The target is a methylated-DNA-protein-cysteine methyltransferase-like protein from Gammaproteobacteria.

Target sequence: MDGGGARTPVTAKKFTDAARRREMLYAALAQVPAGKVVTYGQLAELAGLGRAARWVGTQLSNLPDDSRLPWHRVINQAGRLSVPEGSESWLEQCQRLRCEGVQVSNGRVSLPRYRWQP

Starting minibinder: MNWGKEFIKVYAKELEKYSPEEIKKLVEIWMENQYGPNEEKIIKKYGKKEYEKFLKIMDKKVNQ

This is the structural model for those sequences.
């Protein structure tokens, strides 16, 4: 930390801001209903984070394996599952989406049909 | 979870000929492409040659 004085150090403020952004992201993600999907960019906007699709994807990629957050409802703007085809996460995402009545074909989901429009 | 590591596992055979630095760039391109794809942005940031390598890796299964 190069700065000092009465204000919160830049490093401490940066960690607090990141934690707050994650809380905003998780709150928005938890609201996405079963049977619907959002894109990474849409989720960022819904969370009040602006254009942060890359950051959102990074956060979801780092969720604990036992997370109860519905990360499986997040896909890219081309309508594809973002995880590598055939990977553990890909198989789980397909299964969870299909259990919610979402048609998944070759890693693709119809955004016009399934995209959540709150 | 770590989707970048999962990518490396799935495409290990296609990636084995690349250096660790090249693989790092390819994972970064993959992340950009997967979360909010923008071909022009990726080409500007990483170069057309690197993006074409990425596309070739992703298309390997189509030709099998």
């Amino acid at each position: 930390m190069d700065g000092g004085g009465a204000r919160t150090p830049v490093t401490a403020k940066k960690f607090t801001d990141a934690a707050r952004r994650r809380e905003m992201l998780y709150a928005a993600l938890a609201q996405v209903p079963a049977g619907k999907v959002v894109t990474y960019g849409q989720l960022a906007e819904l969370a009040g984070l602006g254009r942060a699709a890359r950051w959102v994807g990074t956060q979801l990629s780092n969720l604990p394996d036992d997370s109860r957050l519905p990360w499986h409802r997040v896909i890219n703007q081309a309508g594809r599952l973002s995880v590598p085809e055939g990977s553990e996460s890909w198989l789980e995402q397909c299964q969870r989406l299909r259990c919610e009545g979402v048609q998944v074909s070759n890693g693709r989901v119809s955004l016009p049909r399934y995209r959540w429009q709150p | 979870m770590n989707w970048g590591k999962e990518f490396i596992k799935v495409y290990a055979k296609e990636l084995e000929k690349y250096s660790p630095e090249e693989i790092k760039k390819l994972v970064e391109i993959w992340m950009e492409n997967q979360y909010g794809p923008n071909e022009e942005k990726i080409i500007k940031k990483y170069g057309k040659k690197e993006y074409e390598k990425f596309l070739k890796i992703m298309d390997k299964k189509v030709n099998q």

All structures and binding outcomes here are predicted from models of the complex, not measured.

## Variant 1: P37N

Q: Binder loop residue P37 rests against the target's Q77 and hydrogen-bonds to it through its backbone. What does P37N do?

A: The modelled interaction is essentially unchanged. N37 only grazes Q77, and the binder's Q34 loses a backbone hydrogen bond to target S82, so these contacts appear to count for little. The starting design remains the incumbent.

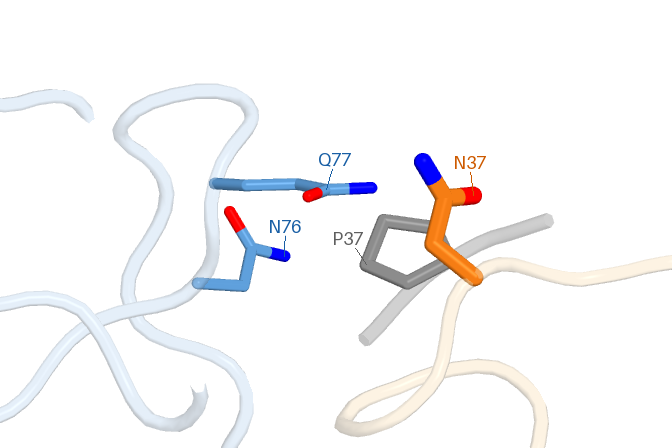
P37N near target N76 and Q77, with the old side chain gray, the new one orange and target residues blue. Only one of the repeated predictions is pictured each time, with dashes for its possible hydrogen bonds; a bond that most other predictions lack is treated as absent in the text.

## Variant 2: F7N

Q: F7, in the binder's first helix, lies against target P84. How does F7N fare?

A: The modelled interaction gets much weaker, and the variant has no reliable placement on the target. A small polar side chain probably cannot replace the ring's hydrophobic bulk. F7 stays.

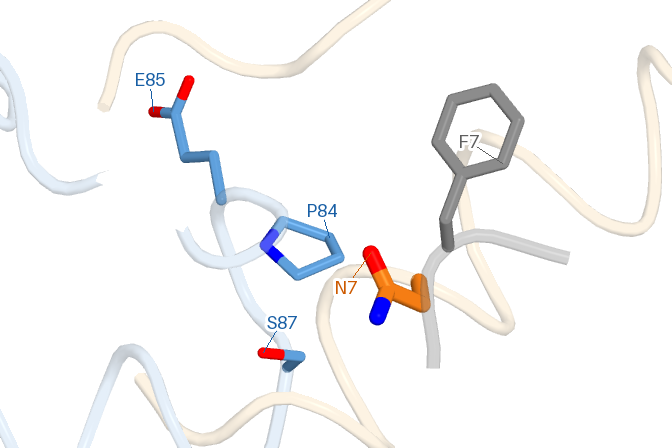
F7N, laid onto the earlier design's pose, with target P84, E85 and S87.

## Variant 3: M1N

Q: The binder's M1 leans on target W71, and its backbone hydrogen-bonds to L63 and D65. What follows from M1N?

A: A weaker modelled interaction, with no dependable pose. Asparagine could make the same backbone bonds, which suggests that methionine's nonpolar contact with W71 helps hold this end down. M1 is kept.

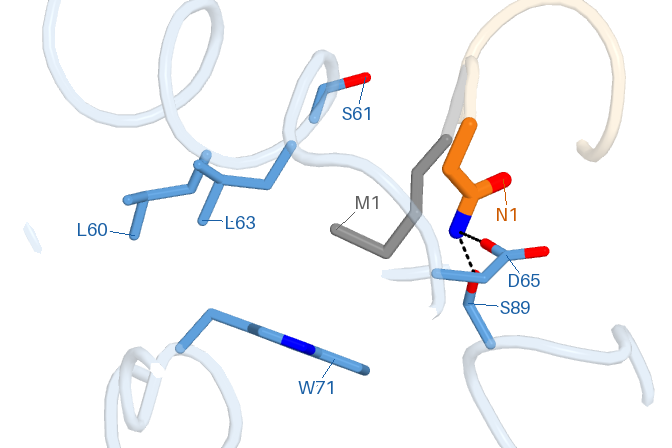
M1N with target residues including L63, D65 and W71.

## Variant 4: Y46V

Q: Y46, in the binder's third helix, has no lasting contact with the target. What happens with Y46V?

A: The modelled interaction holds about level. V46 also stays clear of the target, and a new contact between binder M31 and target T58 brings no evident benefit. The incumbent stands.

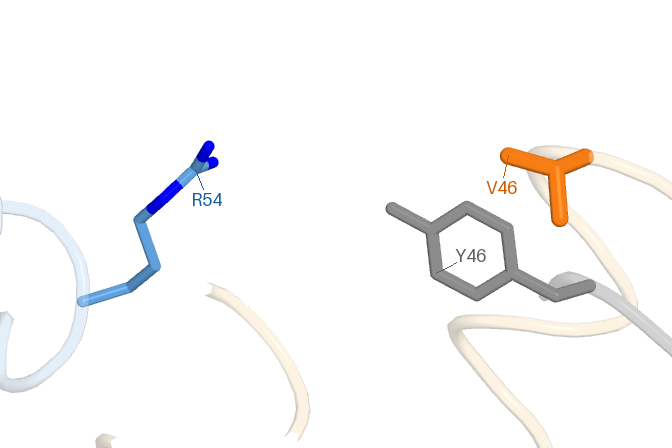
Y46V with target R54.

## Variant 5: E32D

Q: E32, in the binder's second helix, lies along target R54 and forms a salt bridge with it. What does E32D change?

A: The modelled interaction gets stronger. D32 keeps the bridge, and the binder's E28, a helical turn away, now makes another to R54. The shorter side chain may let the arginine settle between both acids. This variant becomes the incumbent.

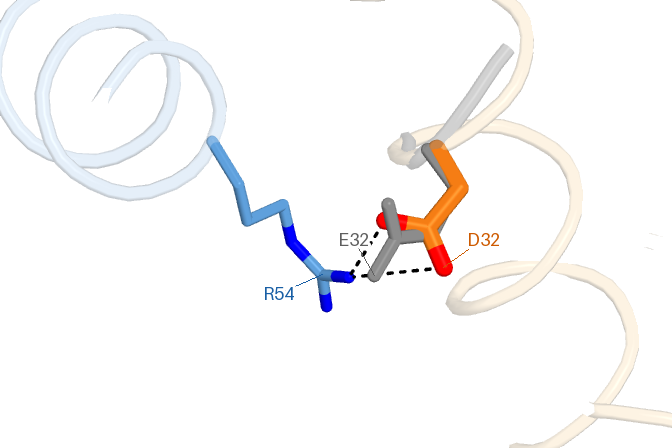
E32D beside target R54.

## Variant 6: E28R+Y35L

Q: Binder E28 pairs with target R54, while Y35, on the same helix, nestles against target Y40, R54, G57 and S82. What comes of E28R+Y35L?

A: Together they weaken the modelled interaction. R28 forms no bridge, L35 misses S82, and the binder's W3 shifts away from target L60 and W71. Both the charge reversal and the missing ring are plausible causes, and neither substitution is kept.

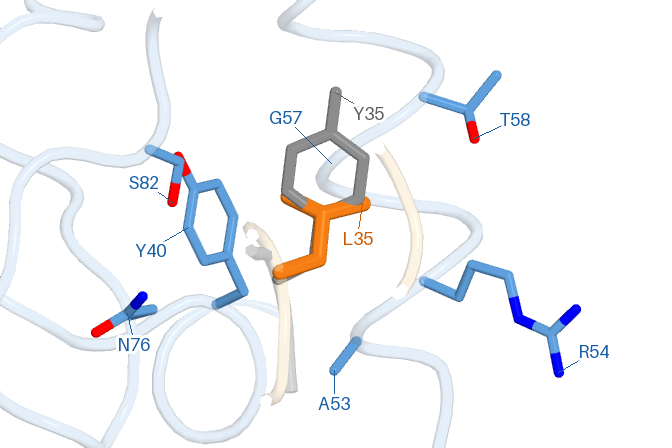
Y35L with target residues including Y40, R54, G57 and S82.

## Variant 7: W3V

Q: W3, in the binder's first helix, sits among target Y40, L60, S61, W71 and V83, hydrogen-bonding to S61 and S89. How does W3V compare?

A: The modelled interaction gets weaker. V3 reaches just S61 and P84, and farther off the binder loses E28's salt bridge and Q34's hydrogen bonds. Valine is probably too small for this largely hydrophobic pocket, so W3 stays.

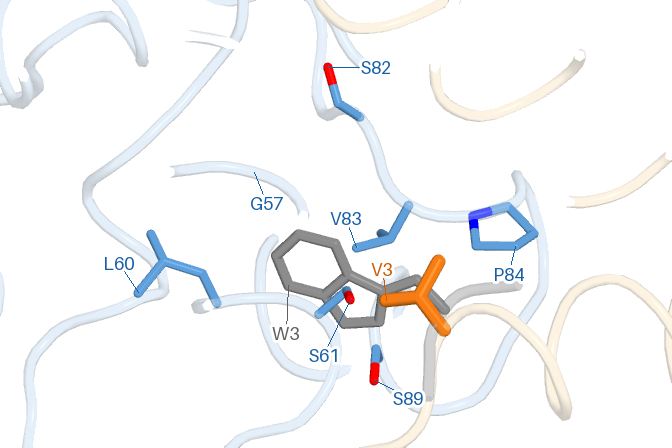
W3V with target residues including L60, S61, V83 and P84.

## Variant 8: M31Q+Q34G

Q: In the binder's second helix, M31 touches target R54, and Q34 lies against target S82, hydrogen-bonding to it and to N76. What about M31Q+Q34G?

A: The modelled interaction becomes far weaker. Q31 loses steady contact, G34 only skims the surface, and binder W3 slips off target Y40 and W71. Glycine removes a bonding side chain and may loosen the helix, though its share of the loss is unknown. Both substitutions are dropped.

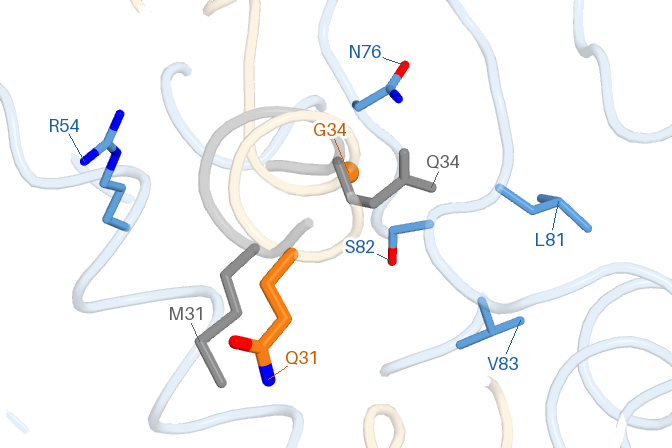
M31Q+Q34G with target residues including R54, N76 and S82.

## Variant 9: F7I

Q: In the incumbent, binder F7 only brushes target P84. What does F7I do?

A: It weakens the modelled interaction. I7 does press against P84, but binder E6 loses its contact there and E28 loses its bridge to target R54. With asparagine also faring poorly, the aromatic ring may matter for supporting the binder's shape. F7 remains.

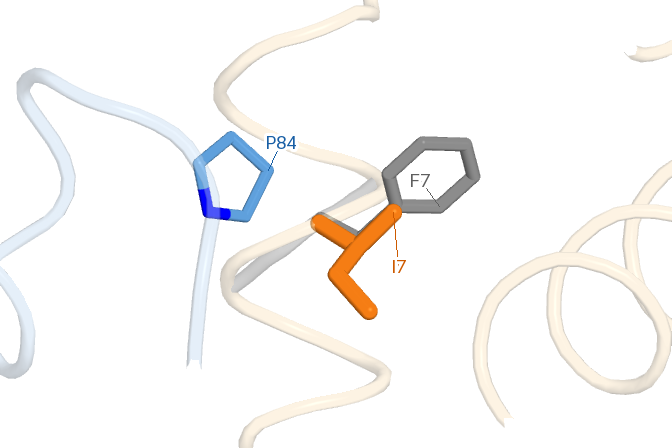
F7I beside target P84.

## Variant 10: V10A

Q: V10, farther along the binder's first helix, covers target P84 and S87. What is the effect of V10A?

A: The modelled interaction gets weaker. A10 scarcely reaches P84 and E85, so valine's extra carbons are probably needed for a close fit to this loop. V10 is retained.

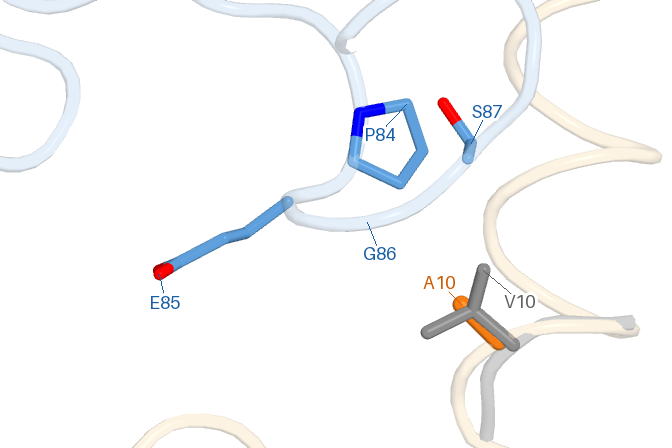
V10A with the target loop from P84 to S87.

## Variant 11: E28D+Q34L

Q: Binder E28 bridges to target R54, and Q34 hydrogen-bonds to target N76 and S82. How does E28D+Q34L turn out?

A: The modelled interaction comes out weaker. D28 keeps the bridge and L34 the backbone bond to N76, but leucine cannot hydrogen-bond to the backbone of S82. Binder Y35 also shifts from S82 toward A53. The missing amide is a likely cause, though it is not isolated. The incumbent is unchanged.

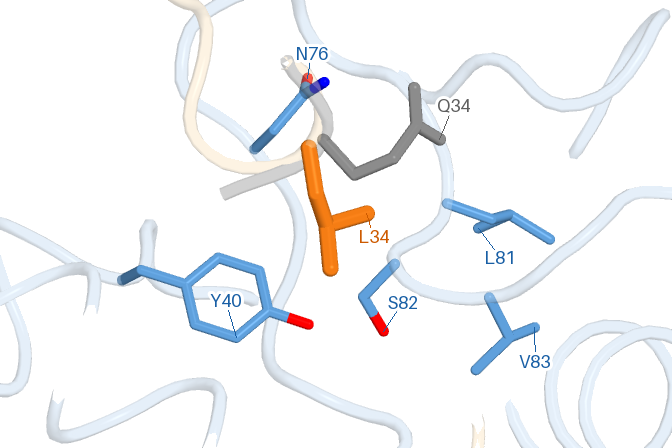
Q34L with target residues including Y40, N76 and S82.

## Variant 12: G36A

Q: G36, in the loop after the binder's second helix, hardly touches target Q77. What does G36A bring?

A: A stronger modelled interaction. A36 makes only a glancing contact with target A53, too little to explain the gain; alanine may instead steady the loop. G36A joins E32D in the incumbent.

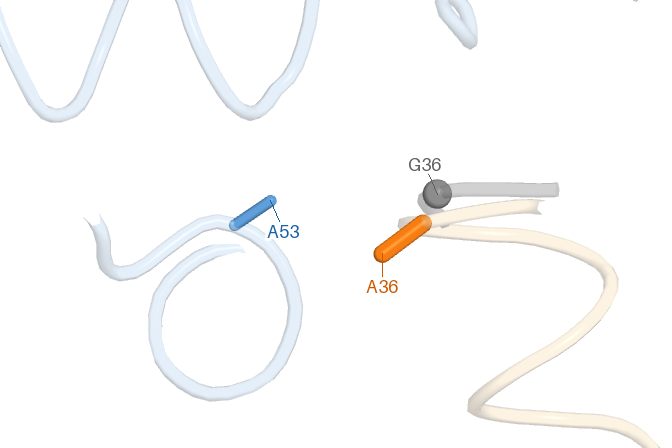
G36A near target A53.

## Variant 13: E28A+D32M

Q: Binder E28 and D32 both form salt bridges with target R54. What happens with E28A+D32M?

A: The modelled interaction gets weaker. M32 still lies against R54, but both bridges vanish, as does binder M31's contact with it. Nonpolar packing seems a poor replacement for charge pairing here, and both acids stay.

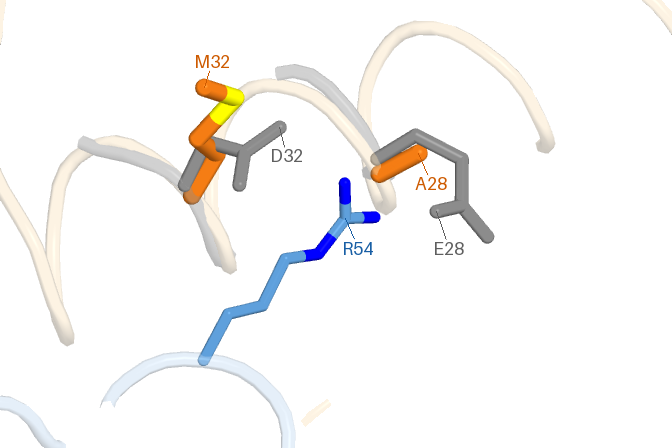
E28A+D32M around target R54.

## Variant 14: E28I+A36L

Q: Binder E28 pairs with target R54, and A36 just reaches target A53. How does E28I+A36L fare?

A: This pair weakens the modelled interaction. L36 sits more fully against A53, but I28 makes no lasting contact. The lost bridge may outweigh the added packing, although leucine itself could be unhelpful. Neither is carried forward.

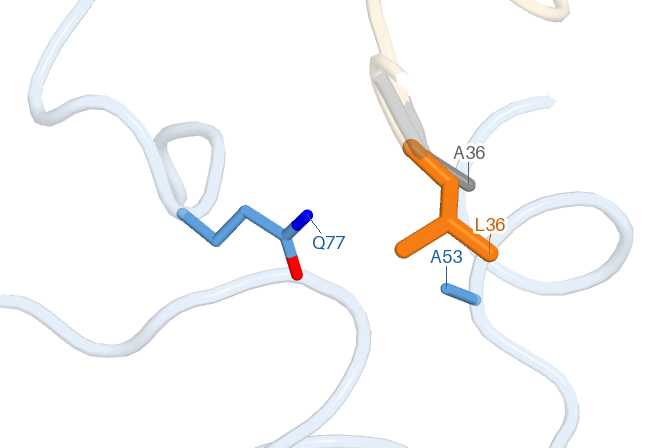
A36L near target A53 and Q77.

## Variant 15: K24E+L55K

Q: Neither K24, in the binder's second helix, nor L55, in its fourth, steadily touches the target. What does K24E+L55K do?

A: The modelled interaction gets stronger. The new residues also stay off the target, so contacts do not explain it. A more negative charge near the target's arginines might help, but neither substitution is tested alone. Both enter the incumbent.

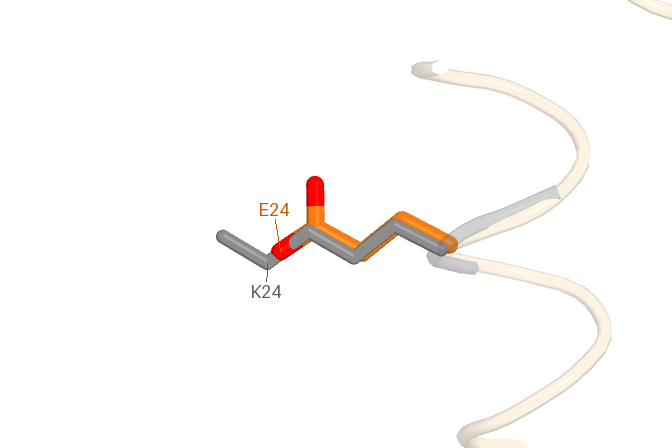
K24E, with no target residue close enough to be drawn.

## Variant 16: N33D

Q: N33, in the binder's second helix, lightly touches target N76. What follows from N33D?

A: The modelled interaction gets weaker. D33 grazes N76 and R80 without forming a salt bridge, while binder E6 and F7 gain contacts with target S89 and P84. These changes offer no clear reason for the loss. N33 stays.

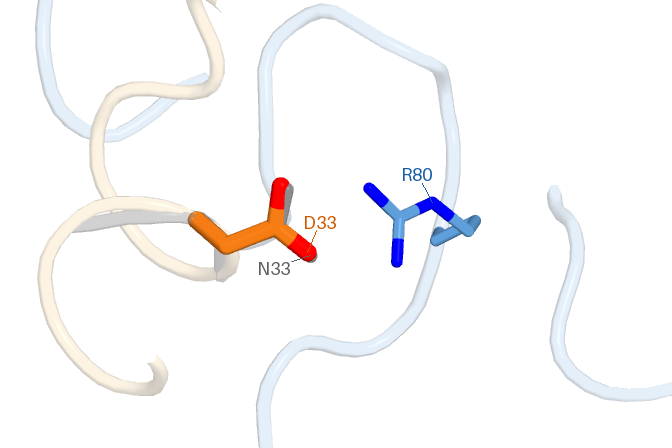
N33D near target R80.

## The final design

The best design carries K24E+E32D+G36A+L55K. Its modelled interaction is much stronger than that of the starting design, and its interface is predicted with confidence.

Final sequence: MNWGKEFIKVYAKELEKYSPEEIEKLVEIWMDNQYAPNEEKIIKKYGKKEYEKFKKIMDKKVNQ

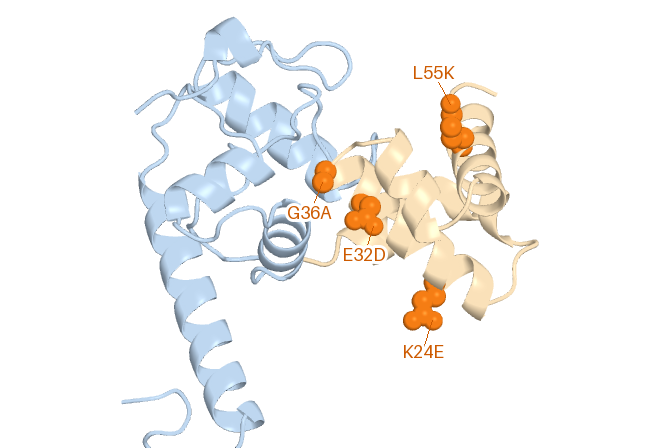
The final complex, with the target pale blue, the binder pale orange and side chains that differ from the start as orange spheres.

## What the target wants

The predictions favor large nonpolar side chains at the binder's N-terminus: M1 against target W71, and W3 in the pocket lined by Y40, L60, W71 and V83. Along the target's P84 loop they favor valine over alanine at binder position 10, and phenylalanine at 7 despite its light contact. Binder E6 hydrogen-bonds to target S87 and S89 but is never varied.

Target R54 is best served in the models by acids at binder positions 28 and 32, with aspartate preferred at 32. Binder M31, Q34 and Y35 complete this patch, with Q34's amide bonding to target S82, though evidence for all three comes from paired substitutions. Alanine is favored over glycine at 36.

The predictions argue against shrinking the nonpolar anchors, removing the acids beside R54, or assuming that any added acid helps, as N33D shows. Binder K41 and K45 remain near the like charges of target R51 and R54, and whether replacing them would improve predicted binding is untested.